The target is a HicB-like antitoxin of toxin-antitoxin system domain-containing protein from the Parcubacteria group.

Target sequence: MKKTYHIKTKYGTFGVIIWYDRADKAYLVRVPSLDNAATFGSSLADAKRMAADLIELLCVVAFDKGKIVIDDERRVFGRSKFARTTGVAELIA

Starting nanobody (VHH), numbered sequentially along the chain, as is the target: QLQLVESGGGLVQAGGSMRLSCAASRNIRLYTMGWHRQAPGKQRELVAKILRENPKYADSVKGRFTISRDNTKNTVYLQMNSLKVEDTAVYYCAAFDSVKAENYWGQGTQVTVSS

The predicted pose of the binder on its target:
């Protein structure tokens, strides 16, 4: 059964969908706000670690391109009344 | 299409060491790279994987095997130390595609550990 987890990373907190896939015998991972990027783990704990590693990698790639990242808790930056925008976003002013 | 070519397999005595290489046909930075193995009559199992510089190992090889990557050469390695007869298997390189959520596989390289 697919379940959403909130994964804290050094570049913010992201929602991650994790489920056990019997055909692959693995915990599959999707990160919706980062273009539905995928990874996998051998256990739930491993899948969460792999999710954090994937998120941080994608953030570093975005930073290398001069972009910013807005995490899934955008209201942490004081803009709580606006609809949340997630994923890779515009450069920080 | 991403192509993976394993090398470095062969025959080795128990207690010995061997290094496997996996050359990729394109940049591997965004892939989770891994080594899997399949012994005769058994299911293929994950041996080691690496994303960025963060490796993870199966319990059966932890402390004996080391996975590493060289992004400048698009190559992944498996250093296997203190080899045991039960490590005998075909070893496959894998690259997990984060978009398709599935692996690209190499053809495999045989590792045989004799006592």

All structures and outcomes here are computed predictions, and none has been measured in an experiment.

## L51F/S98N

The binder's L51, in CDR2, rests against target M50, D53 and L54, while S98, in CDR3, shares a backbone hydrogen bond with target A38. What does L51F/S98N do?

It is predicted to impair binding, and the variant cannot be reliably placed on the target. Either mutation could be responsible. The parent sequence, meaning the best design so far, stays as it is until a variant beats it.

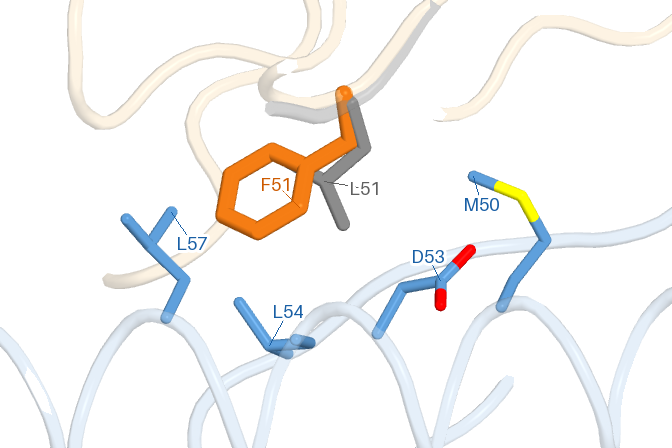
L51F laid onto the parent's pose near target M50, D53, L54 and L57, with the old side chain gray, the new one orange and target residues blue. In every panel, a dashed line is a polar contact in that particular model; a bond that most other predictions lack is treated as absent in the text.

## N54E

N54 in CDR2 touches target D53 and hydrogen-bonds to it. Does a glutamate here make a difference?

Computed binding is about level, so N54E is not kept. E54 only grazes target R49 and D53, and a few contacts shift elsewhere, suggesting that the asparagine's hydrogen bond is dispensable.

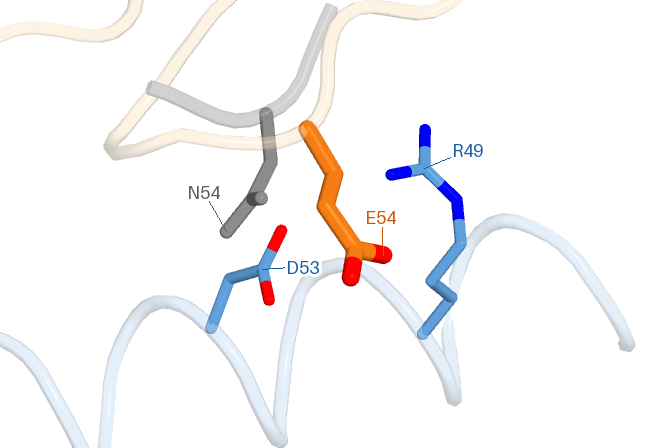
N54E beside target R49 and D53.

## R29S

In CDR1, R29 forms a salt bridge with target D64. How does the much shorter serine fare?

R29S is inferior by the score and has no dependable pose. Losing the salt bridge may contribute, but there are no contacts to confirm the cause.

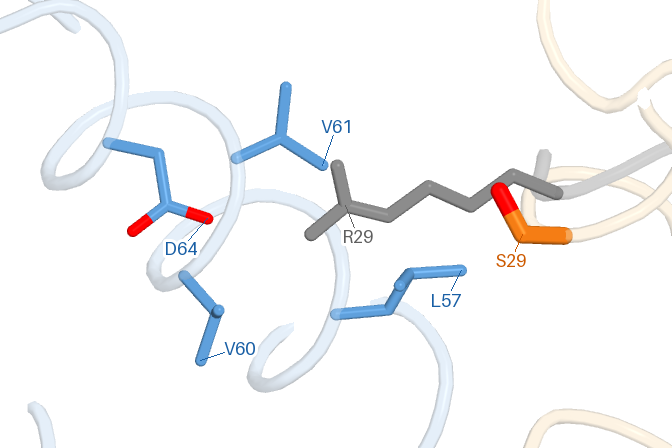
R29S with target L57, V60, V61 and D64.

## R52L

R52 in CDR2 pairs with target E56 and leans on target L57. Can leucine stand in for it?

The predicted effect is negative, and the binding geometry is uncertain. Leucine is hydrophobic enough for L57, but it may lack the reach and polar tip that suit this partly acidic helix.

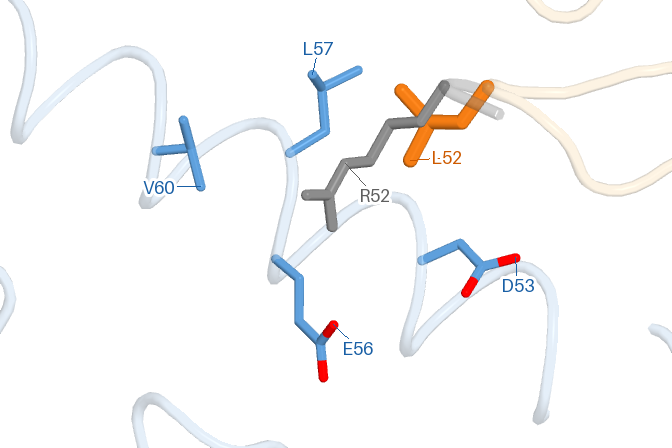
R52L near target D53, E56, L57 and V60.

## K56D

K56 in CDR2 lies against target D46 and R49, close to the latter's positive charge. What happens when K56D reverses the binder's charge here?

Computed binding goes up sharply, and K56D joins the parent sequence. D56 hydrogen-bonds to target S42, while binder R29, L51 and N54 add contacts along the target helix. Relief from repulsion by R49, together with the new bonds, probably outweighs the cost of sitting near the negative D46.

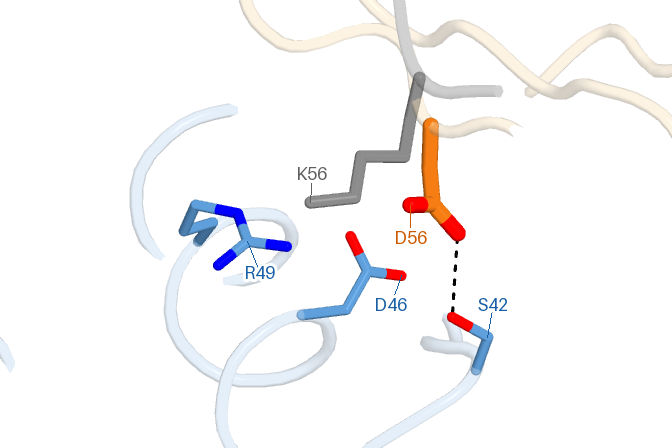
K56D among target S42, D46 and R49.

## K49W/L51T

K49 in CDR2 lies across target F40 and M50 and forms a salt bridge with D46. Binder L51 now touches target M50, D53, L54 and L57. How does K49W/L51T compare?

This variant is far inferior by the score, with no trustworthy pose. Tryptophan removes a charge pair and threonine offers less hydrophobic surface, so either could be costly.

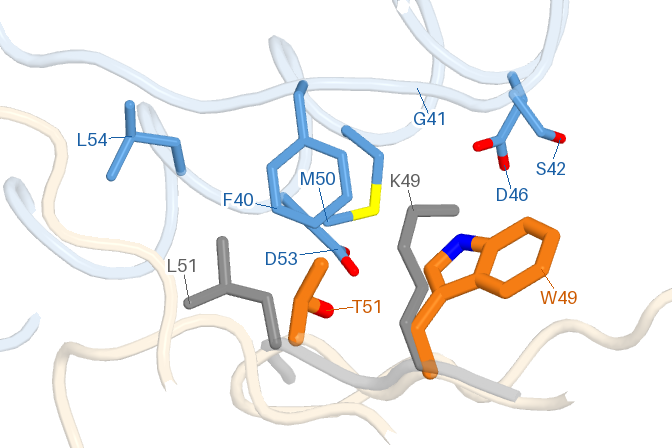
K49W/L51T laid onto the parent's pose, near target F40, D46, M50 and L54.

## L30M/T32S

In CDR1, L30 contacts target L57 and T32 contacts target F40. What comes of lengthening one and trimming the other with L30M/T32S?

The pair is predicted to impair binding severely. M30 reaches target L57, L58 and V61, but S32 merely brushes M50, and binder N54 and S98 lose some contact. The missing threonine methyl may matter, although the two mutations cannot be separated here.

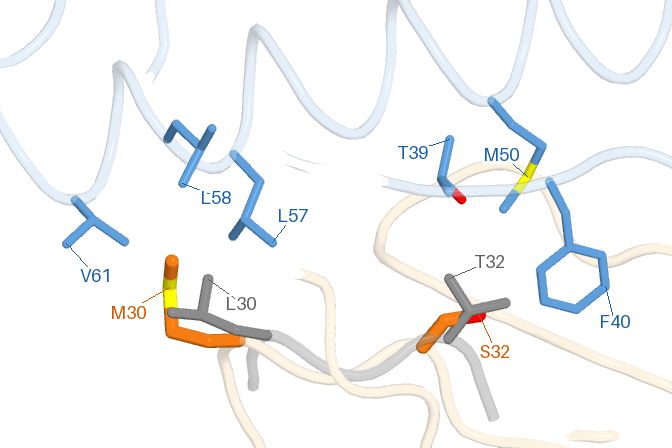
L30M/T32S with target F40, M50, L57, L58 and V61.

## D56E/S98H

Binder D56 hydrogen-bonds to target S42 next to D46, and binder S98 holds the backbone of target A38 through both its backbone and its side chain. Where does D56E/S98H lead?

Computed binding goes down. E56 trades the S42 bond for a salt bridge with target R49, and H98 keeps the A38 bonds while reaching target L54. Binder R29, L51 and N54 lose helix contacts, however, so the larger side chains may disturb the wider fit.

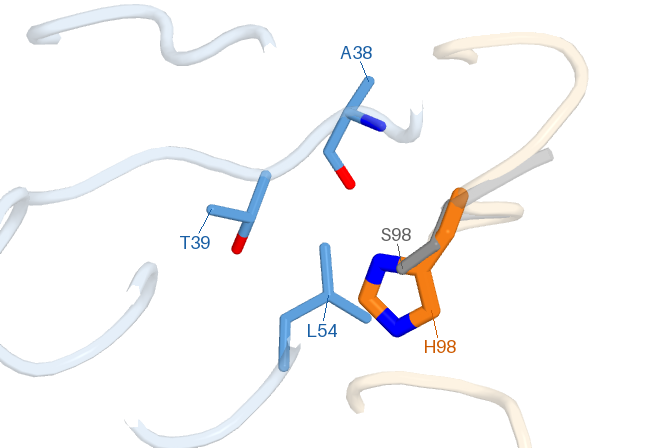
S98H beside target A38, T39 and L54.

## S98D

Can aspartate take over binder S98's hydrogen bonds to the backbone of target A38?

The predicted effect of S98D is strongly negative, and no reliable complex emerges. A charged aspartate cannot donate a hydrogen bond as serine's hydroxyl does, and it is probably costly to bury near the target's leucines.

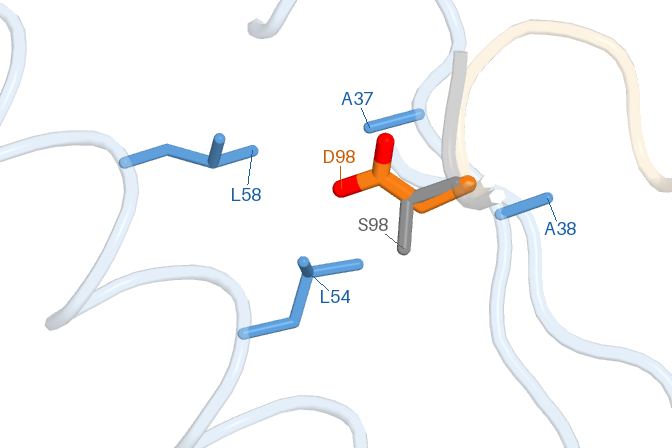
S98D near target A37, A38, L54 and L58.

## K49G

Binder K49 meets target F40 and M50 with its stem and D46 with its charged tip. What if K49G removes the side chain altogether?

Computed binding falls steeply. G49 makes no lasting contact with the target. New interactions appear, including binder T32 with target T39 and binder L46 with target F40, but they apparently cannot replace lysine's packing and salt bridge.

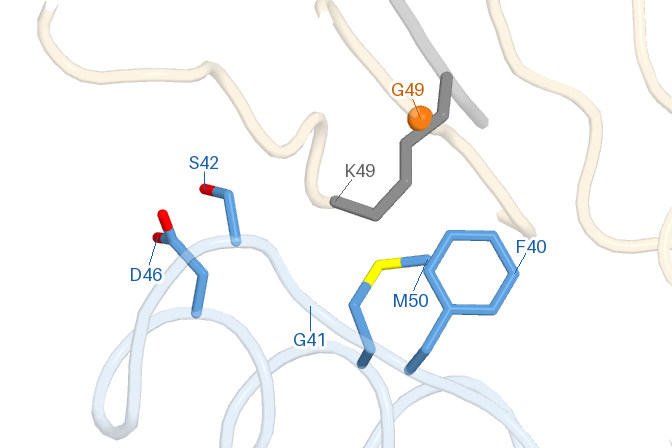
K49G with target F40, S42, D46 and M50.

## F96I

F96 in CDR3 covers A38, T39 and F40 on a target strand. Is isoleucine, also hydrophobic, an equivalent?

By the score, F96I is far inferior, and its placement is unresolved. A smaller, branched side chain probably cannot cover the strand as a flat ring does.

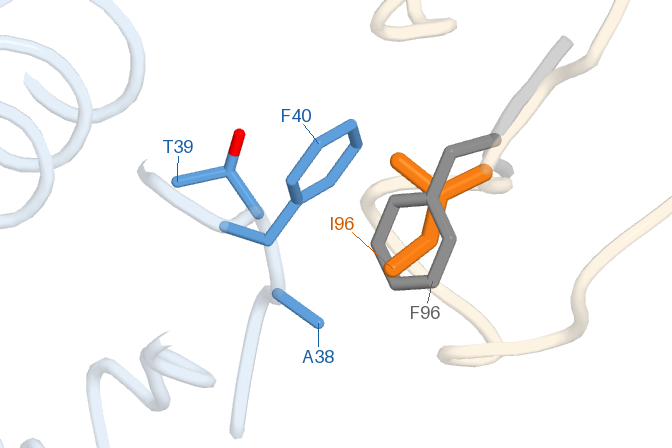
F96I against target A38, T39 and F40.

## T32L/F96M

Binder T32 and F96 both touch target F40, and F96 also spans A38 and T39. How does this patch respond to T32L/F96M?

The predicted effect is large and negative. M96 contacts the same residues as the ring did, and L32 touches target F40 and M50, while binder N54 and D56 lose some contact. These changes hardly explain so large a drop, though side-chain shape may play a part.

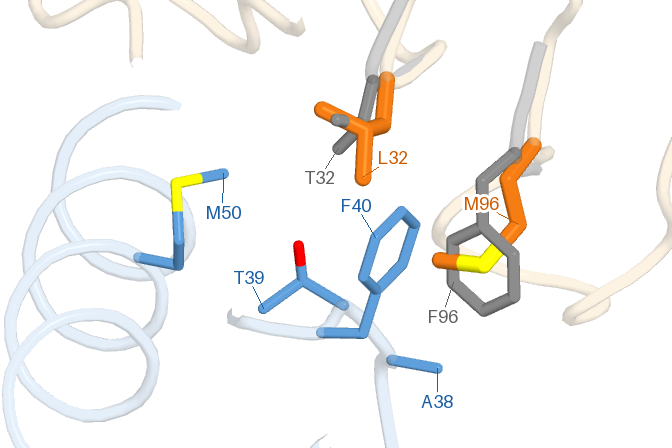
T32L/F96M with target A38, T39, F40 and M50.

## K49Y

What does tyrosine do in place of binder K49, which contacts target F40 and M50 and pairs with D46?

K49Y is predicted to impair binding greatly. Y49 sits against target F40, G41 and M50 and hydrogen-bonds to the S42 backbone, but the salt bridge is gone, and binder R29, N54 and S98 lose contacts. Taken with K49G, this suggests that the site needs a slender, positive side chain.

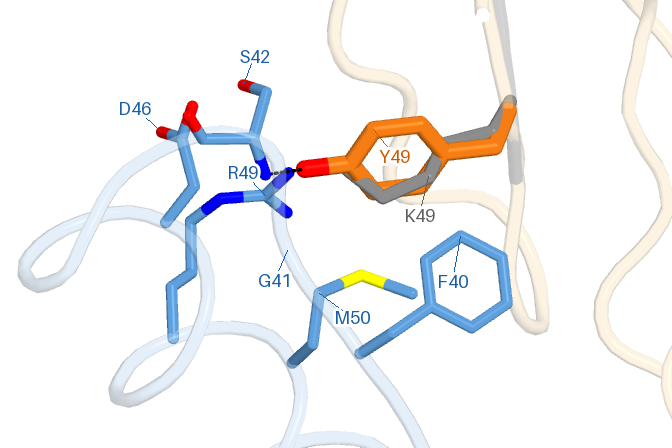
K49Y among target F40, G41, S42, D46 and M50.

## R29V

In the current parent sequence, R29 touches target V61 as well as pairing with D64. What is the effect of R29V?

Computed binding is essentially unchanged, and the parent keeps its arginine. V29 only skims target L57, while binder N54 picks up target R49. The salt bridge therefore looks optional here. The earlier loss with R29S may reflect serine itself or the different parent.

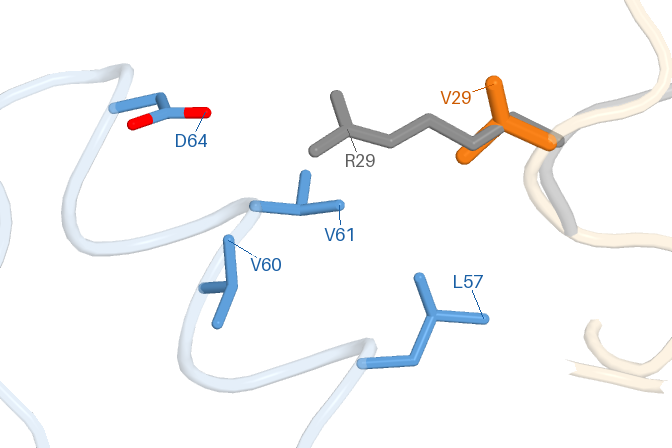
R29V near target L57, V60, V61 and D64.

## L51F

Binder L51 sits on the helix surface formed by target M50, D53, L54 and L57. How does L51F do on its own?

It is predicted to improve binding and enters the parent sequence. F51 touches the same residues, probably covering them more fully. Binder S98 gains contact with target L54, and binder R52 swaps its E56 salt bridge for a bond to the D53 backbone, although binder R29 and N54 lose contacts. This points to S98N as the likelier problem in L51F/S98N, with the caveat that the parent then lacked K56D.

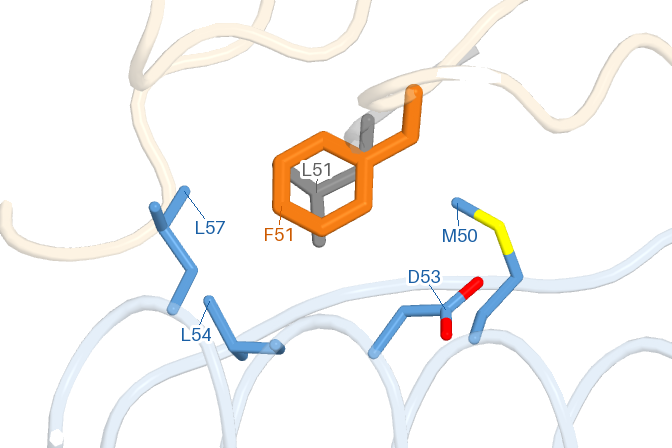
L51F against target M50, D53, L54 and L57.

## D56G

Binder D56 hydrogen-bonds to target S42 but sits near the like-charged D46. What happens when D56G removes both the bond and the repulsion?

Computed binding drops. G56 has no persistent target contact, which suggests that aspartate contributes something of its own beyond replacing the original lysine.

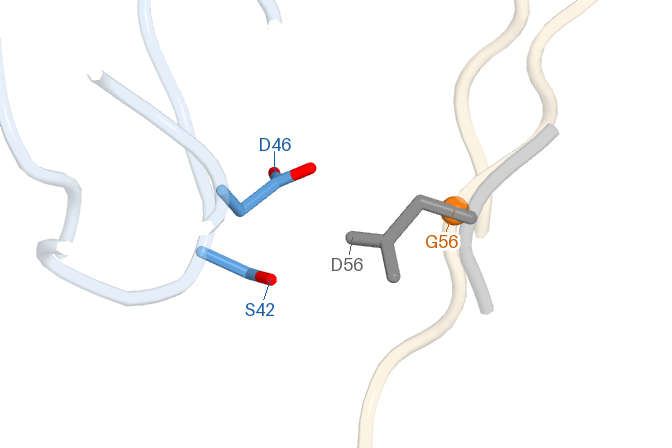
D56G beside target S42 and D46.

## T32Y/S98R

Binder T32 rests on target F40, and binder S98 bonds to target A38 while touching L54. How do the larger side chains of T32Y/S98R fare?

The variant is markedly inferior by the score and cannot be positioned with confidence. Crowding at either site is plausible, but neither mutation is isolated.

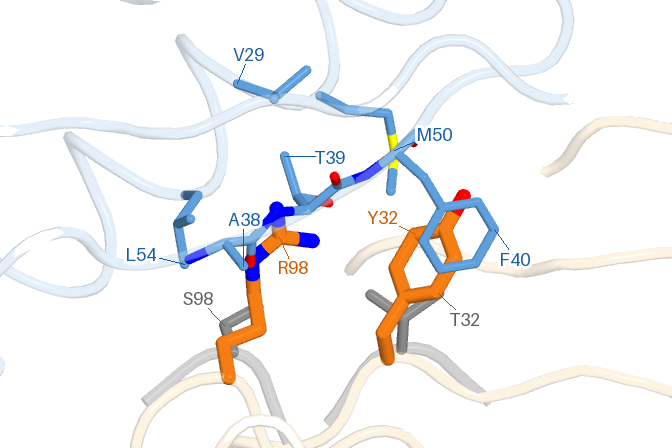
T32Y/S98R laid onto the parent's pose, near target A38, F40, M50 and L54.

## N54R/N103R

Binder N54 hydrogen-bonds to target D53, whereas N103 in CDR3 has no consistent partner on the target. What follows when both become arginine?

This variant is superior by the score, and both mutations are carried forward. R54 forms a salt bridge with target D53 and lies along R49, while R103 reaches target F40. The charge pair and the extra cover for the aromatic ring could each help, and their shares are unknown.

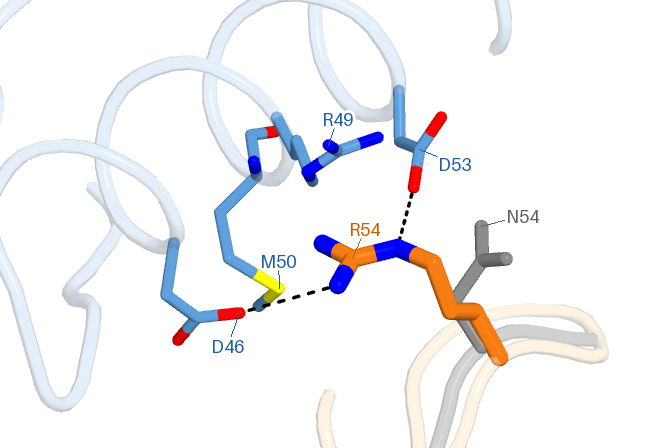
N54R with target D46, R49, M50 and D53.

## S98H

Binder S98 still bonds to the backbone of target A38 and touches L54. What does S98H do without an accompanying mutation?

The predicted effect is negative, so serine stays. H98 preserves those interactions and adds target T39, so the contacts do not explain the loss. The ring may simply fit less comfortably than a small hydroxyl.

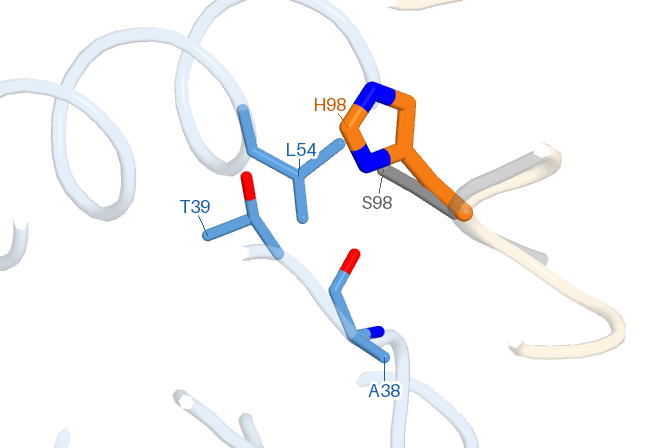
S98H next to target A38, T39 and L54.

## What the predictions favor

The best design carries L51F/N54R/K56D/N103R. It is far superior to the start by the score, and its interface is modelled with confidence.

Final sequence: QLQLVESGGGLVQAGGSMRLSCAASRNIRLYTMGWHRQAPGKQRELVAKIFRERPDYADSVKGRFTISRDNTKNTVYLQMNSLKVEDTAVYYCAAFDSVKAERYWGQGTQVTVSS

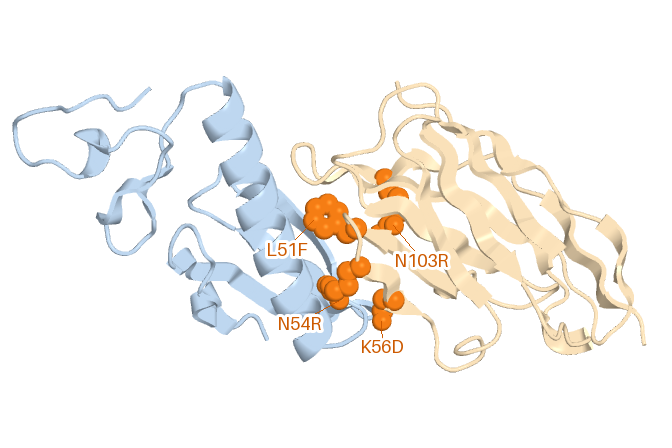
The whole final complex, with the target pale blue, the binder pale orange and the side chains that differ from the start as orange spheres.

The predictions favor a binder that covers the target's A38–F40 strand and the hydrophobic face of the neighbouring helix, at M50, L54 and L57. On the strand, that means an aromatic ring at binder position 96 and a small hydrogen-bond donor, serine, at 98. On the helix, phenylalanine is preferred to leucine at binder position 51, with L30 and R52 resting on target L57. Between the two, binder T32 and K49 contact target F40 and M50, and the lysine also pairs with D46.

Around this core, the predictions reward well-placed charges. Aspartate at binder position 56, bonded to target S42, gives the largest computed gain. Arginines at 54 and 103, facing target D53 and F40, are favored as a pair. Binder position 29 seems less demanding, since valine does about as well as arginine, though serine fares worse in the starting design.

The single mutations to avoid most are K49G, K49Y, F96I and S98D, followed by R52L, D56G and S98H. Changing T32 also looks risky, although it is only tested alongside other mutations. Extra contacts alone do not reliably raise computed binding: this target appears to want a slim positive side chain at 49, rings at 51 and 96, a short acid at 56 and a small polar residue at 98.